Researcher: The target is an HPF/RaiA family ribosome-associated protein from Planctomycetota, possibly just one domain of it: MRIQVFARNVTLAPSLAEFIERRLQFALGRFSSRVNEVMVRLDDLNGPRGGVDQQCRIDASVLPSAHKTAAGKGASIHAAVCQAADRIARAVRKDLTRRRTCRVRAGRRAGM

The starting binder is an antibody Fv: VH: EVQLLESGPGLVKPSQTLSLTCTVSGGSVIIKGQSWSWIRQHPGKGLEWIGYISYRLYIYYNPSLKSRVAMSVDTSKNQFSLTLSSVTAADTAVYYCARLSYRTEAFDIWGQGTLVTVSS VL: DIQMTQSPSSLSASVGDRVTIACRASQSISGLLNWYQQKPGKAPKLLIYAADNLESGVPSRFSGSGSGTDFTLTISSVRPEDFATYFCQQGLEPPFTFGQGTKVDIK

Co-folded model of the target and the binder:
Amino acid sequence: MRIQVFARNVTLAPSLAEFIERRLQFALGRFSSRVNEVMVRLDDLNGPRGGVDQQCRIDASVLPSAHKTAAGKGASIHAAVCQAADRIARAVRKDLTRRRTCRVRAGRRAGM
Amino acid sequence: EVQLLESGPGLVKPSQTLSLTCTVSGGSVIIKGQSWSWIRQHPGKGLEWIGYISYRLYIYYNPSLKSRVAMSVDTSKNQFSLTLSSVTAADTAVYYCARLSYRTEAFDIWGQGTLVTVSS
Amino acid sequence: DIQMTQSPSSLSASVGDRVTIACRASQSISGLLNWYQQKPGKAPKLLIYAADNLESGVPSRFSGSGSGTDFTLTISSVRPEDFATYFCQQGLEPPFTFGQGTKVDIK
């Protein structure tokens, strides 16, 4: 599973990059045979104005050809990452469960 | 089982450099998903995180101390170390080494601690 | 920096009492809140990680709850060995920060 991180108006310090890697390995590691690439986009939408203005957007390439996207927001970039990671894990799981269900139903009809 | 043990002088004079070493046993100081920290506790007070060394050997310091602190790792001795320069009485504390695990995002293993007193 | 505030600073309880300790973060920490127990002369010991996960070997009378900024450690039925100081700690981002501690005295 390859992870790429892009940041706008957010300093991508090594500690933040390692945090993102850990969170994505926790969230998607069990799907590593099916998830090819993960793109993470970080943005500080409001800068010094405050509020819930940090954003993380995650795009996951799910083999053979699906793409899943999720976003998270928070007062800190770490919080935005956590929310996005939880959401992308849910999206990938739903996609893989849907495909498995369709394959099982097709197999039953073929066996009849 | 992983164990941590702090070592170094218990008494340091003001303006000198405090130097401590943590020995890791029962595991490697280089292990994916583990980071090694120094944390101190002032007498009768709370805990202050000093910094950590990541499993990729990146070093991160508490901004409050970064001008005076240095950390390093010696993989051949399975140790990591702390120096704190220009010490004052305010640096008197029990110093702990601790493991930060990515599984928990918590300090799940601590050394027993060593008291360092800064006094003339 | 994320400030962690505990309350109360100390309390006394009888054996069998339910004890509750509160911890508040100055901003959301996404449930990455840890609890430690420290007995006199000993290192802190991890009790609870990520708000509500009990560390291995910790008695089930300990539990954690909360999300966002407000978190609670509960001891359902206090025992004499629970006399200690308890610390919360945010694990979301460096610098990692701890609450000031809550001392629990057993009557």

I'll use HC and LC for its heavy and light chains, each numbered sequentially. How does it sit?

Modeller: The structures and every verdict on binding here come from computation, not experiment. The heavy chain lies along a target helix. In CDR-H2, HC S54 hydrogen-bonds to target E18, while HC Y55 and HC R56 meet target E21 with a hydrogen bond and a salt bridge. HC Y58 and Y60 cover target P14 and S15. In CDR-H3, HC Y102 and E105 meet target R22, and E105 also reaches R23. LC S30, L32, L92 and E93 gather around target F19 and a second helix bearing H78, A79 and C82.

Researcher: The first mutant is HC G33W, in CDR-H1, where the glycine has no steady contact with the target. What happens?

Modeller: It gives a large predicted gain and becomes the working design. The tryptophan lies against target E21, R22 and Q25, and HC Y55 adds contacts with the same helix. The broad ring probably covers surface that glycine leaves bare, since even these polar residues have aliphatic stems to rest against.

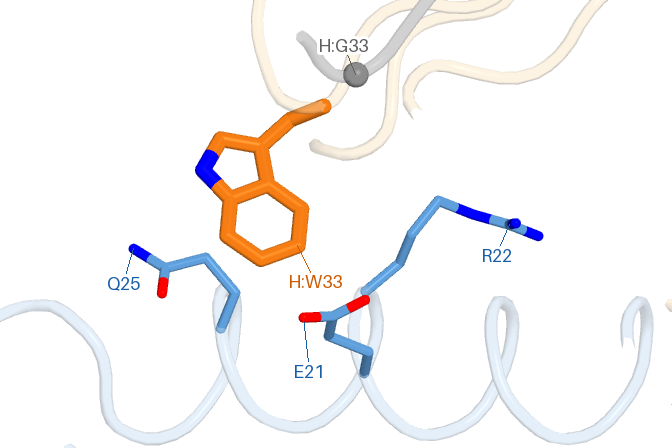
HC G33W beside target E21, R22 and Q25, with the old residue in gray, the new one in orange and the target's residues in blue. Here and below, any dashes link polar atoms that lie close in one sampled model; the description keeps to bonds found in a majority of the models.

Researcher: What about LC S30A with LC L32Y, both in CDR-L1? The serine touches target A79 and C82, and the leucine touches F19.

Modeller: That mutant is far less likely to bind, by the model, and has no reliable placement on the target. Tyrosine may be too bulky there, or the serine hydroxyl may matter, but the pair can't be separated.

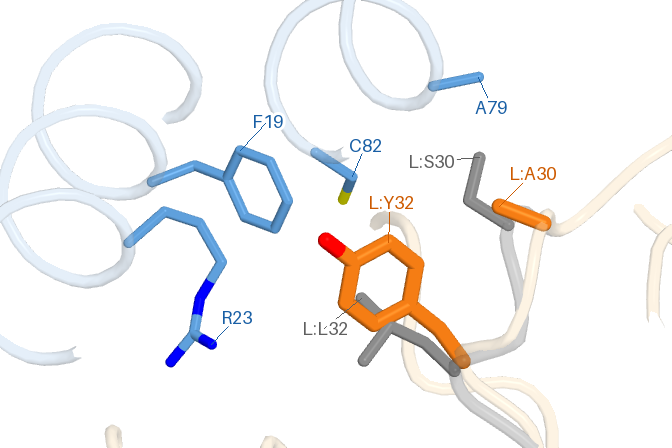
LC L32Y and S30A laid onto the earlier design's pose, with target F19, R23, A79 and C82.

Researcher: HC R56 rests against target E18 and forms a salt bridge with E21. How does HC R56A fare?

Modeller: The predicted loss is large, and the model can't settle on a pose. Alanine has neither the reach nor the charge to pair with a glutamate, so I infer that this salt bridge helps anchor CDR-H2.

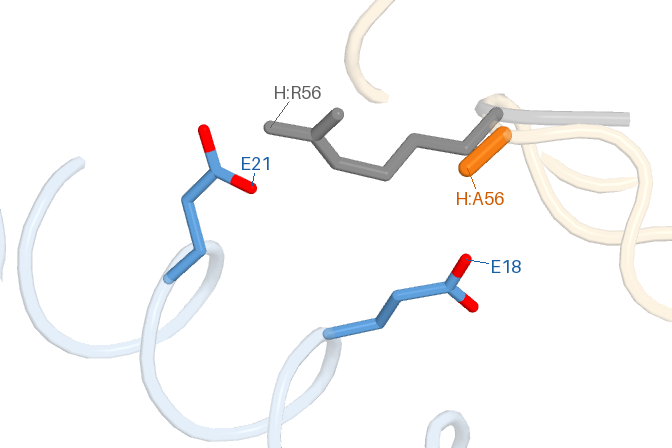
HC R56A with target E18 and E21.

Researcher: Take HC S54Q with HC Y58W. The serine hydrogen-bonds to target E18, and the tyrosine leans on that same residue.

Modeller: Together they bring a large predicted loss, with no dependable docking. Both side chains grow, so crowding around E18 is plausible, though either edit could be responsible.

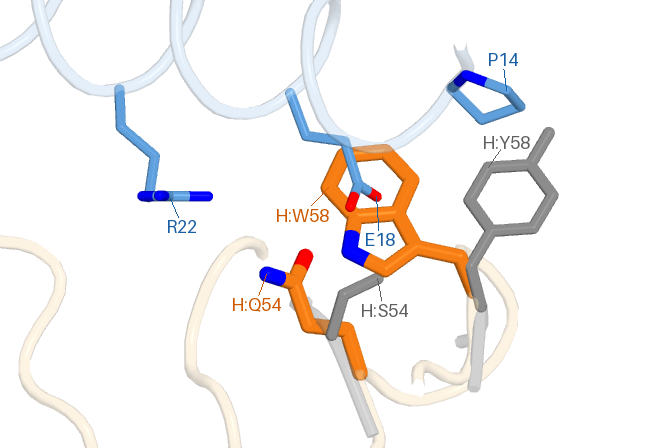
HC Y58W and S54Q laid onto the earlier design's pose, with target P14, E18 and R22.

Researcher: And HC S54K alone, replacing that hydrogen-bonding serine beside target E18?

Modeller: By the model, it is much less likely to bind, and its position is uncertain. A lysine next to a glutamate sounds attractive, but this site probably suits a short hydroxyl and has little room for a long chain. Target R22 is also nearby and could repel it.

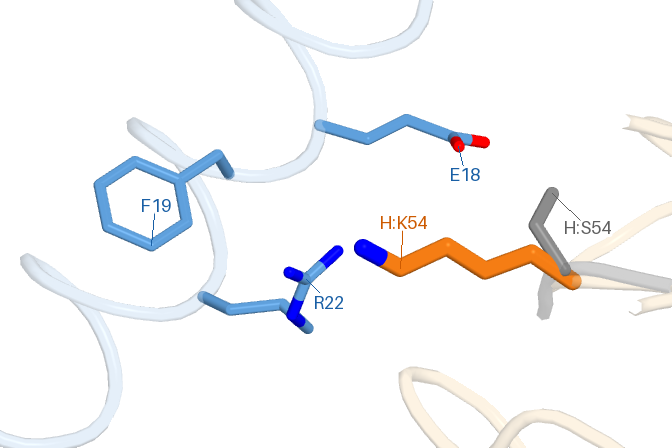
HC S54K laid onto the earlier design's pose, with target E18, F19 and R22.

Researcher: In CDR-L3, LC L92 and E93 both touch target H78, the glutamate with a hydrogen bond. What do LC L92Y and E93L do?

Modeller: They yield a predicted gain, and both enter the working design. The pose shifts. LC Y92 lies against target F19 and C82 and makes a backbone hydrogen bond with R22, while LC L93 touches F19 and H78. HC W33 trades target R22 for I3, on a strand, and HC Y102 gains a hydrogen bond to E18, although HC Y55 loses its hold on E18. Better nonpolar cover for F19 is a likely reason, with the credit belonging to the pair.

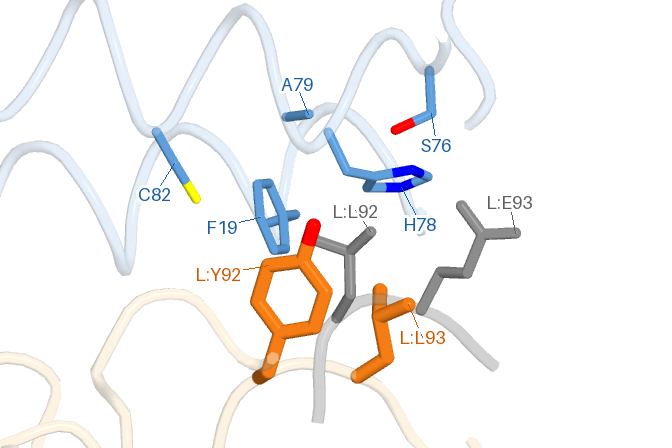
LC L92Y and E93L with target F19, S76, H78, A79 and C82.

Researcher: Now HC Y55K with LC L32K. The tyrosine hydrogen-bonds to target E21, and in this pose the leucine touches R23.

Modeller: The result is a large predicted loss. The binder adopts a different pose, in which HC K55 has no lasting contact. LC K32 finds a salt bridge with target D86 but sits close to the positive R23. That repulsion and the missing hydrogen bond may each outweigh the new ion pair.

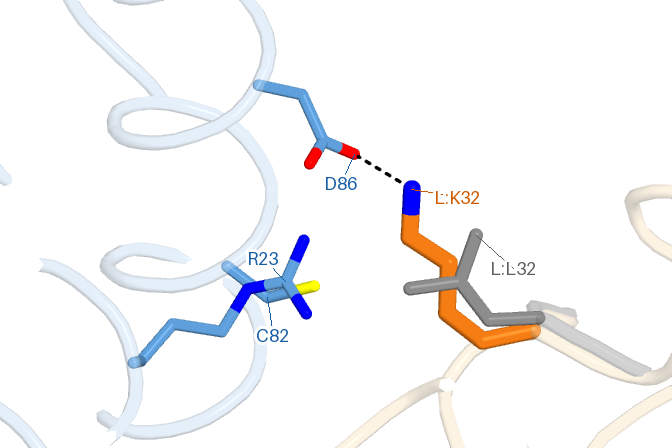
LC L32K with target R23, C82 and D86, the old binder laid onto the new pose.

Researcher: Suppose we combine HC R56L and LC Y49F. The arginine pairs with target E21, and the tyrosine, a framework residue, touches F26.

Modeller: Predicted binding falls sharply, and no convincing pose emerges. Leucine can't form the salt bridge, which fits the alanine result. The effect of removing the LC Y49 hydroxyl remains unknown.

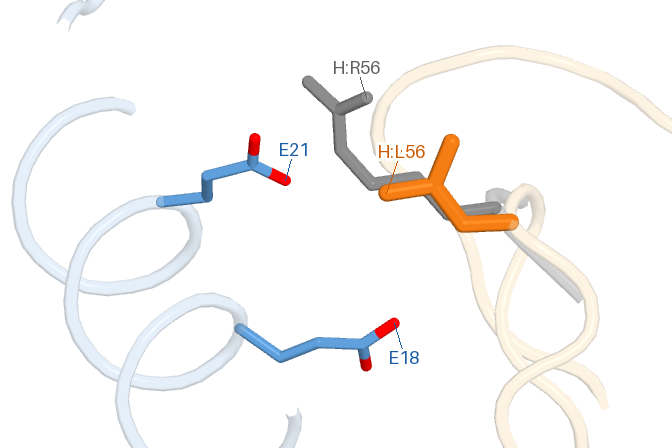
HC R56L with target E18 and E21.

Researcher: HC Y102 hydrogen-bonds to target E18, contacts E21, R22 and Q25, and shares a backbone hydrogen bond with F26. What does HC Y102L do?

Modeller: It is less likely to bind, by the model. Leucine touches target R22, Q25 and F26, but no longer E18 or E21. The pose shifts, and HC Y55 loses its hydrogen bond to E21. Tyrosine seems to supply both a broad ring and a polar tip, and leucine only partly replaces the ring.

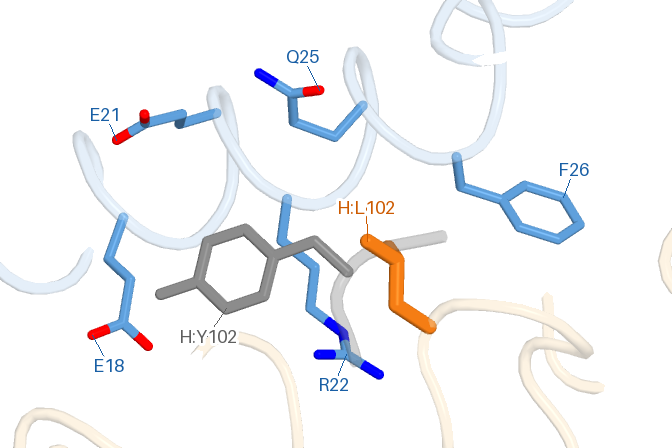
HC Y102L with target E18, E21, R22, Q25 and F26.

Researcher: Consider HC W33G with HC E105D. The tryptophan covers target I3, E21 and Q25. The glutamate forms salt bridges with R22 and R23 and touches F26.

Modeller: This pair is a large predicted loss. The pose moves, and glycine makes no stable contact. Aspartate keeps both salt bridges but no longer reaches F26, and LC L93 comes off target F19. Given the first mutant, removing the tryptophan probably explains much of this, so I can't judge aspartate alone.

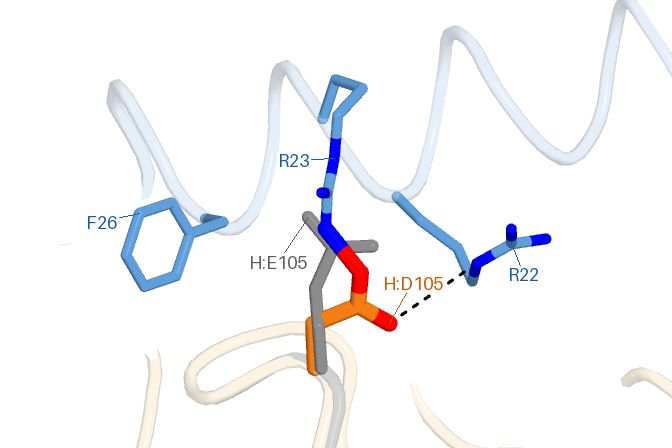
HC E105D with target R22, R23 and F26.

Researcher: How about LC S30L and LC Y92W? Both old residues touch target C82, and the tyrosine also has F19 and its backbone hydrogen bond with R22.

Modeller: The model rates that mutant far less likely to bind. Leucine still touches C82, and tryptophan meets F19, H78 and C82, but the bond to R22 disappears and LC L93 leaves F19. Larger side chains may crowd this patch, though such modest contact changes don't fully explain the drop.

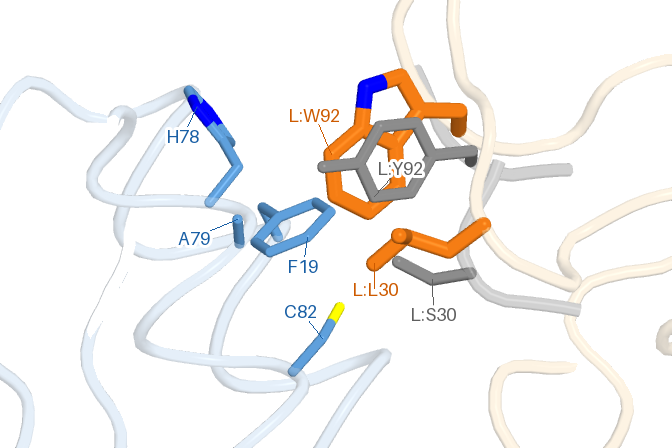
LC Y92W and S30L with target F19, H78, A79 and C82.

Researcher: At those same positions, against target C82 and F19, what of LC S30W with LC Y92R?

Modeller: It shows a large predicted loss, with no trustworthy pose. Tryptophan may not fit where serine does, and arginine brings a charge to a largely nonpolar patch. Either could be enough.

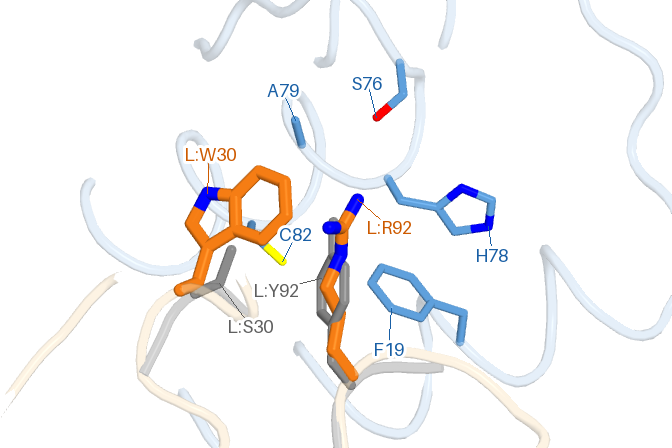
LC Y92R and S30W laid onto the earlier design's pose, with target F19, S76, H78, A79 and C82.

Researcher: Back to the HC R56 salt bridge with target E21. What does HC R56K give?

Modeller: Predicted binding is essentially unchanged, and the working design keeps arginine. Lysine makes the same salt bridge. Set beside alanine and leucine, this suggests the position needs a positive charge on a long side chain.

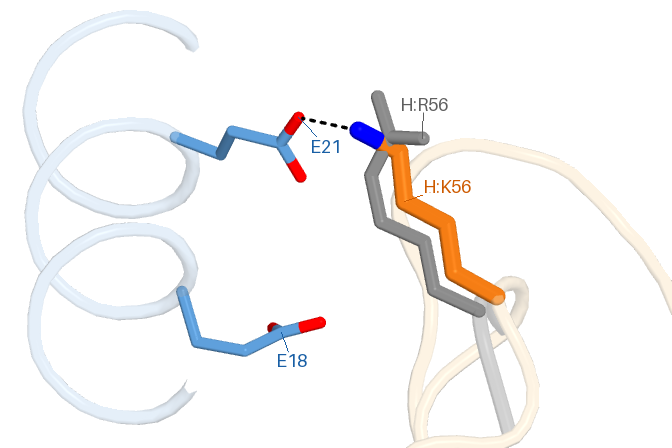
HC R56K with target E18 and E21.

Researcher: What about HC Y102V with LC L93F? The tyrosine spans the target helix from E18 to F26, and the leucine touches F19 and H78.

Modeller: There is a large predicted loss. Valine retains only target R22 and Q25, and phenylalanine only H78. HC W33 also loses I3, and HC E105 lies less closely against R23. A small aliphatic residue at HC 102 again looks inadequate, but the lost F19 contact may contribute too.

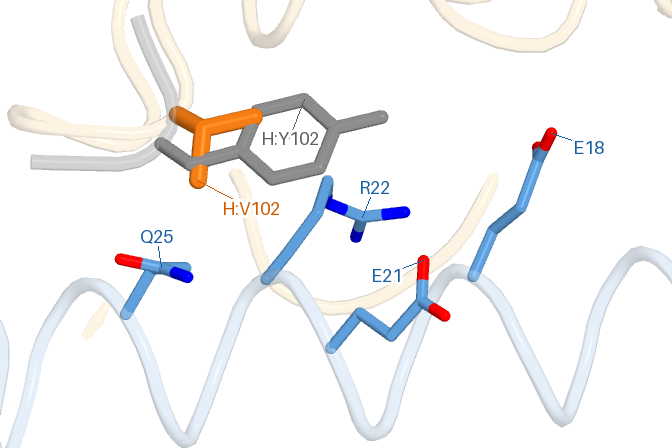
HC Y102V with target E18, E21, R22 and Q25.

Researcher: Take HC S54H and LC Y92D. In this pose the serine only grazes target E18, while the tyrosine has F19, C82 and the backbone bond with R22.

Modeller: That mutant is much less likely to bind, and the model can't place it with confidence. Histidine, like glutamine and lysine, may be too big for HC 54. Aspartate replaces a ring with a charge beside F19. Both are plausible causes.

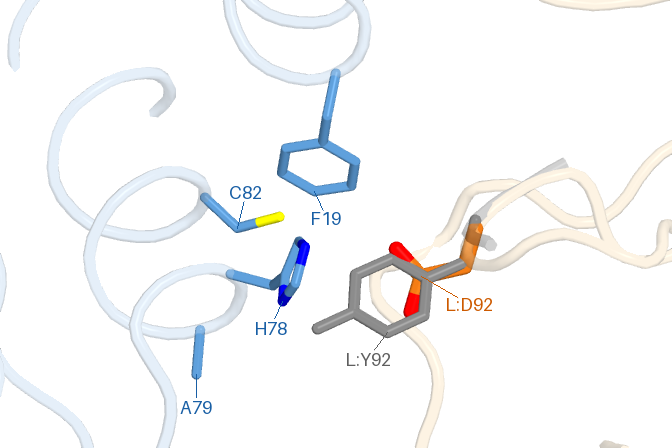
LC Y92D laid onto the earlier design's pose, with target F19, H78, A79 and C82.

Researcher: HC T104, in CDR-H3, only brushes target F26. What happens with HC T104R?

Modeller: It produces a predicted gain and joins the working design. The arginine itself still hardly meets F26. Its neighbor HC R103 now touches target G29, in a loop, and HC Y58 touches E18, while HC Y60 loses a hydrogen bond to the P14 backbone. The benefit may be indirect, through the shape of CDR-H3, as the arginine's own contacts don't account for it.

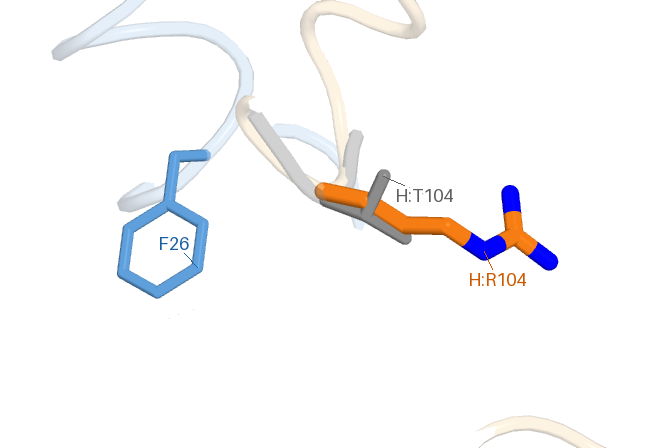
HC T104R with target F26.

Researcher: And HC I31T in CDR-H1 with HC Y60E in CDR-H2? Neither old residue now holds a steady contact with the target.

Modeller: The mutant is more likely to bind, by the model, and both edits are kept. Threonine stays clear of the target, and glutamate just skims S15. HC R56 adds a salt bridge with target E18, and LC L32 moves from R23 to F26, while HC E105 loses its salt bridge with R23. A small resettling of the loops might be responsible, but neither edit can be singled out.

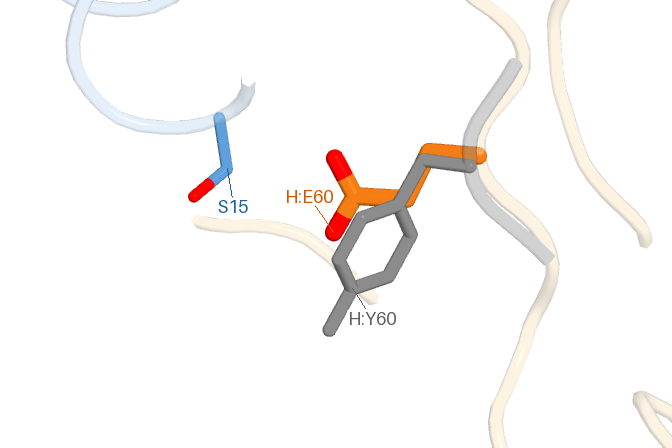
HC Y60E with target S15.

Researcher: Which design comes out best overall?

Modeller: That one, carrying HC I31T, G33W, Y60E and T104R with LC L92Y and E93L. It is a large predicted gain over the start, and its interface is modelled with confidence. Its sequence is: VH: EVQLLESGPGLVKPSQTLSLTCTVSGGSVITKWQSWSWIRQHPGKGLEWIGYISYRLYIEYNPSLKSRVAMSVDTSKNQFSLTLSSVTAADTAVYYCARLSYRREAFDIWGQGTLVTVSS VL: DIQMTQSPSSLSASVGDRVTIACRASQSISGLLNWYQQKPGKAPKLLIYAADNLESGVPSRFSGSGSGTDFTLTISSVRPEDFATYFCQQGYLPPFTFGQGTKVDIK

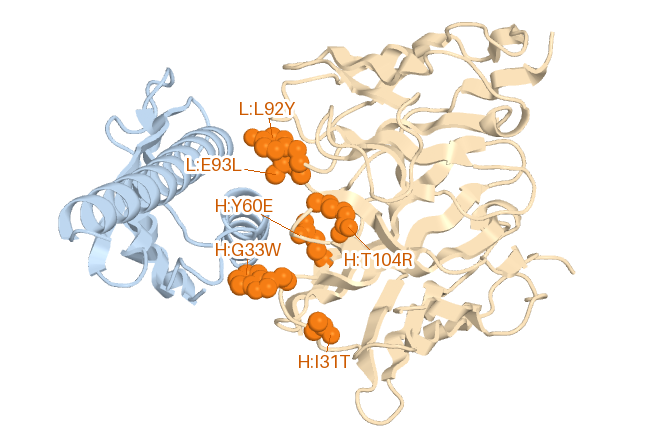
The whole final complex, with the target in pale blue, the binder in pale orange and the side chains that differ from the start as orange spheres.

Researcher: So what does this target want from a binder?

Modeller: The predictions favor a close fit along the target helix from E18 to F26. Its glutamates suit a long positive residue at HC 56, arginine or lysine, with serine at HC 54 and tyrosine at HC 55 as hydrogen-bond partners. Tryptophan at HC 33 and tyrosine at HC 102 cover the stretch around target E21 and Q25, and an acidic HC 105 pairs with R22. The target's F19, H78 and C82 patch favors tyrosine at LC 92 together with leucine at LC 93, with serine at LC 30 beside it and leucine at LC 32 against F26. Arginine at HC 104 is favored too, apparently indirectly.

The predictions argue against neutralizing HC 56, enlarging HC 54, or giving up the rings at HC 33 and 102. Extra bulk at LC 30 and charges at LC 32 or 92 also look unfavorable, though that evidence comes only from paired edits.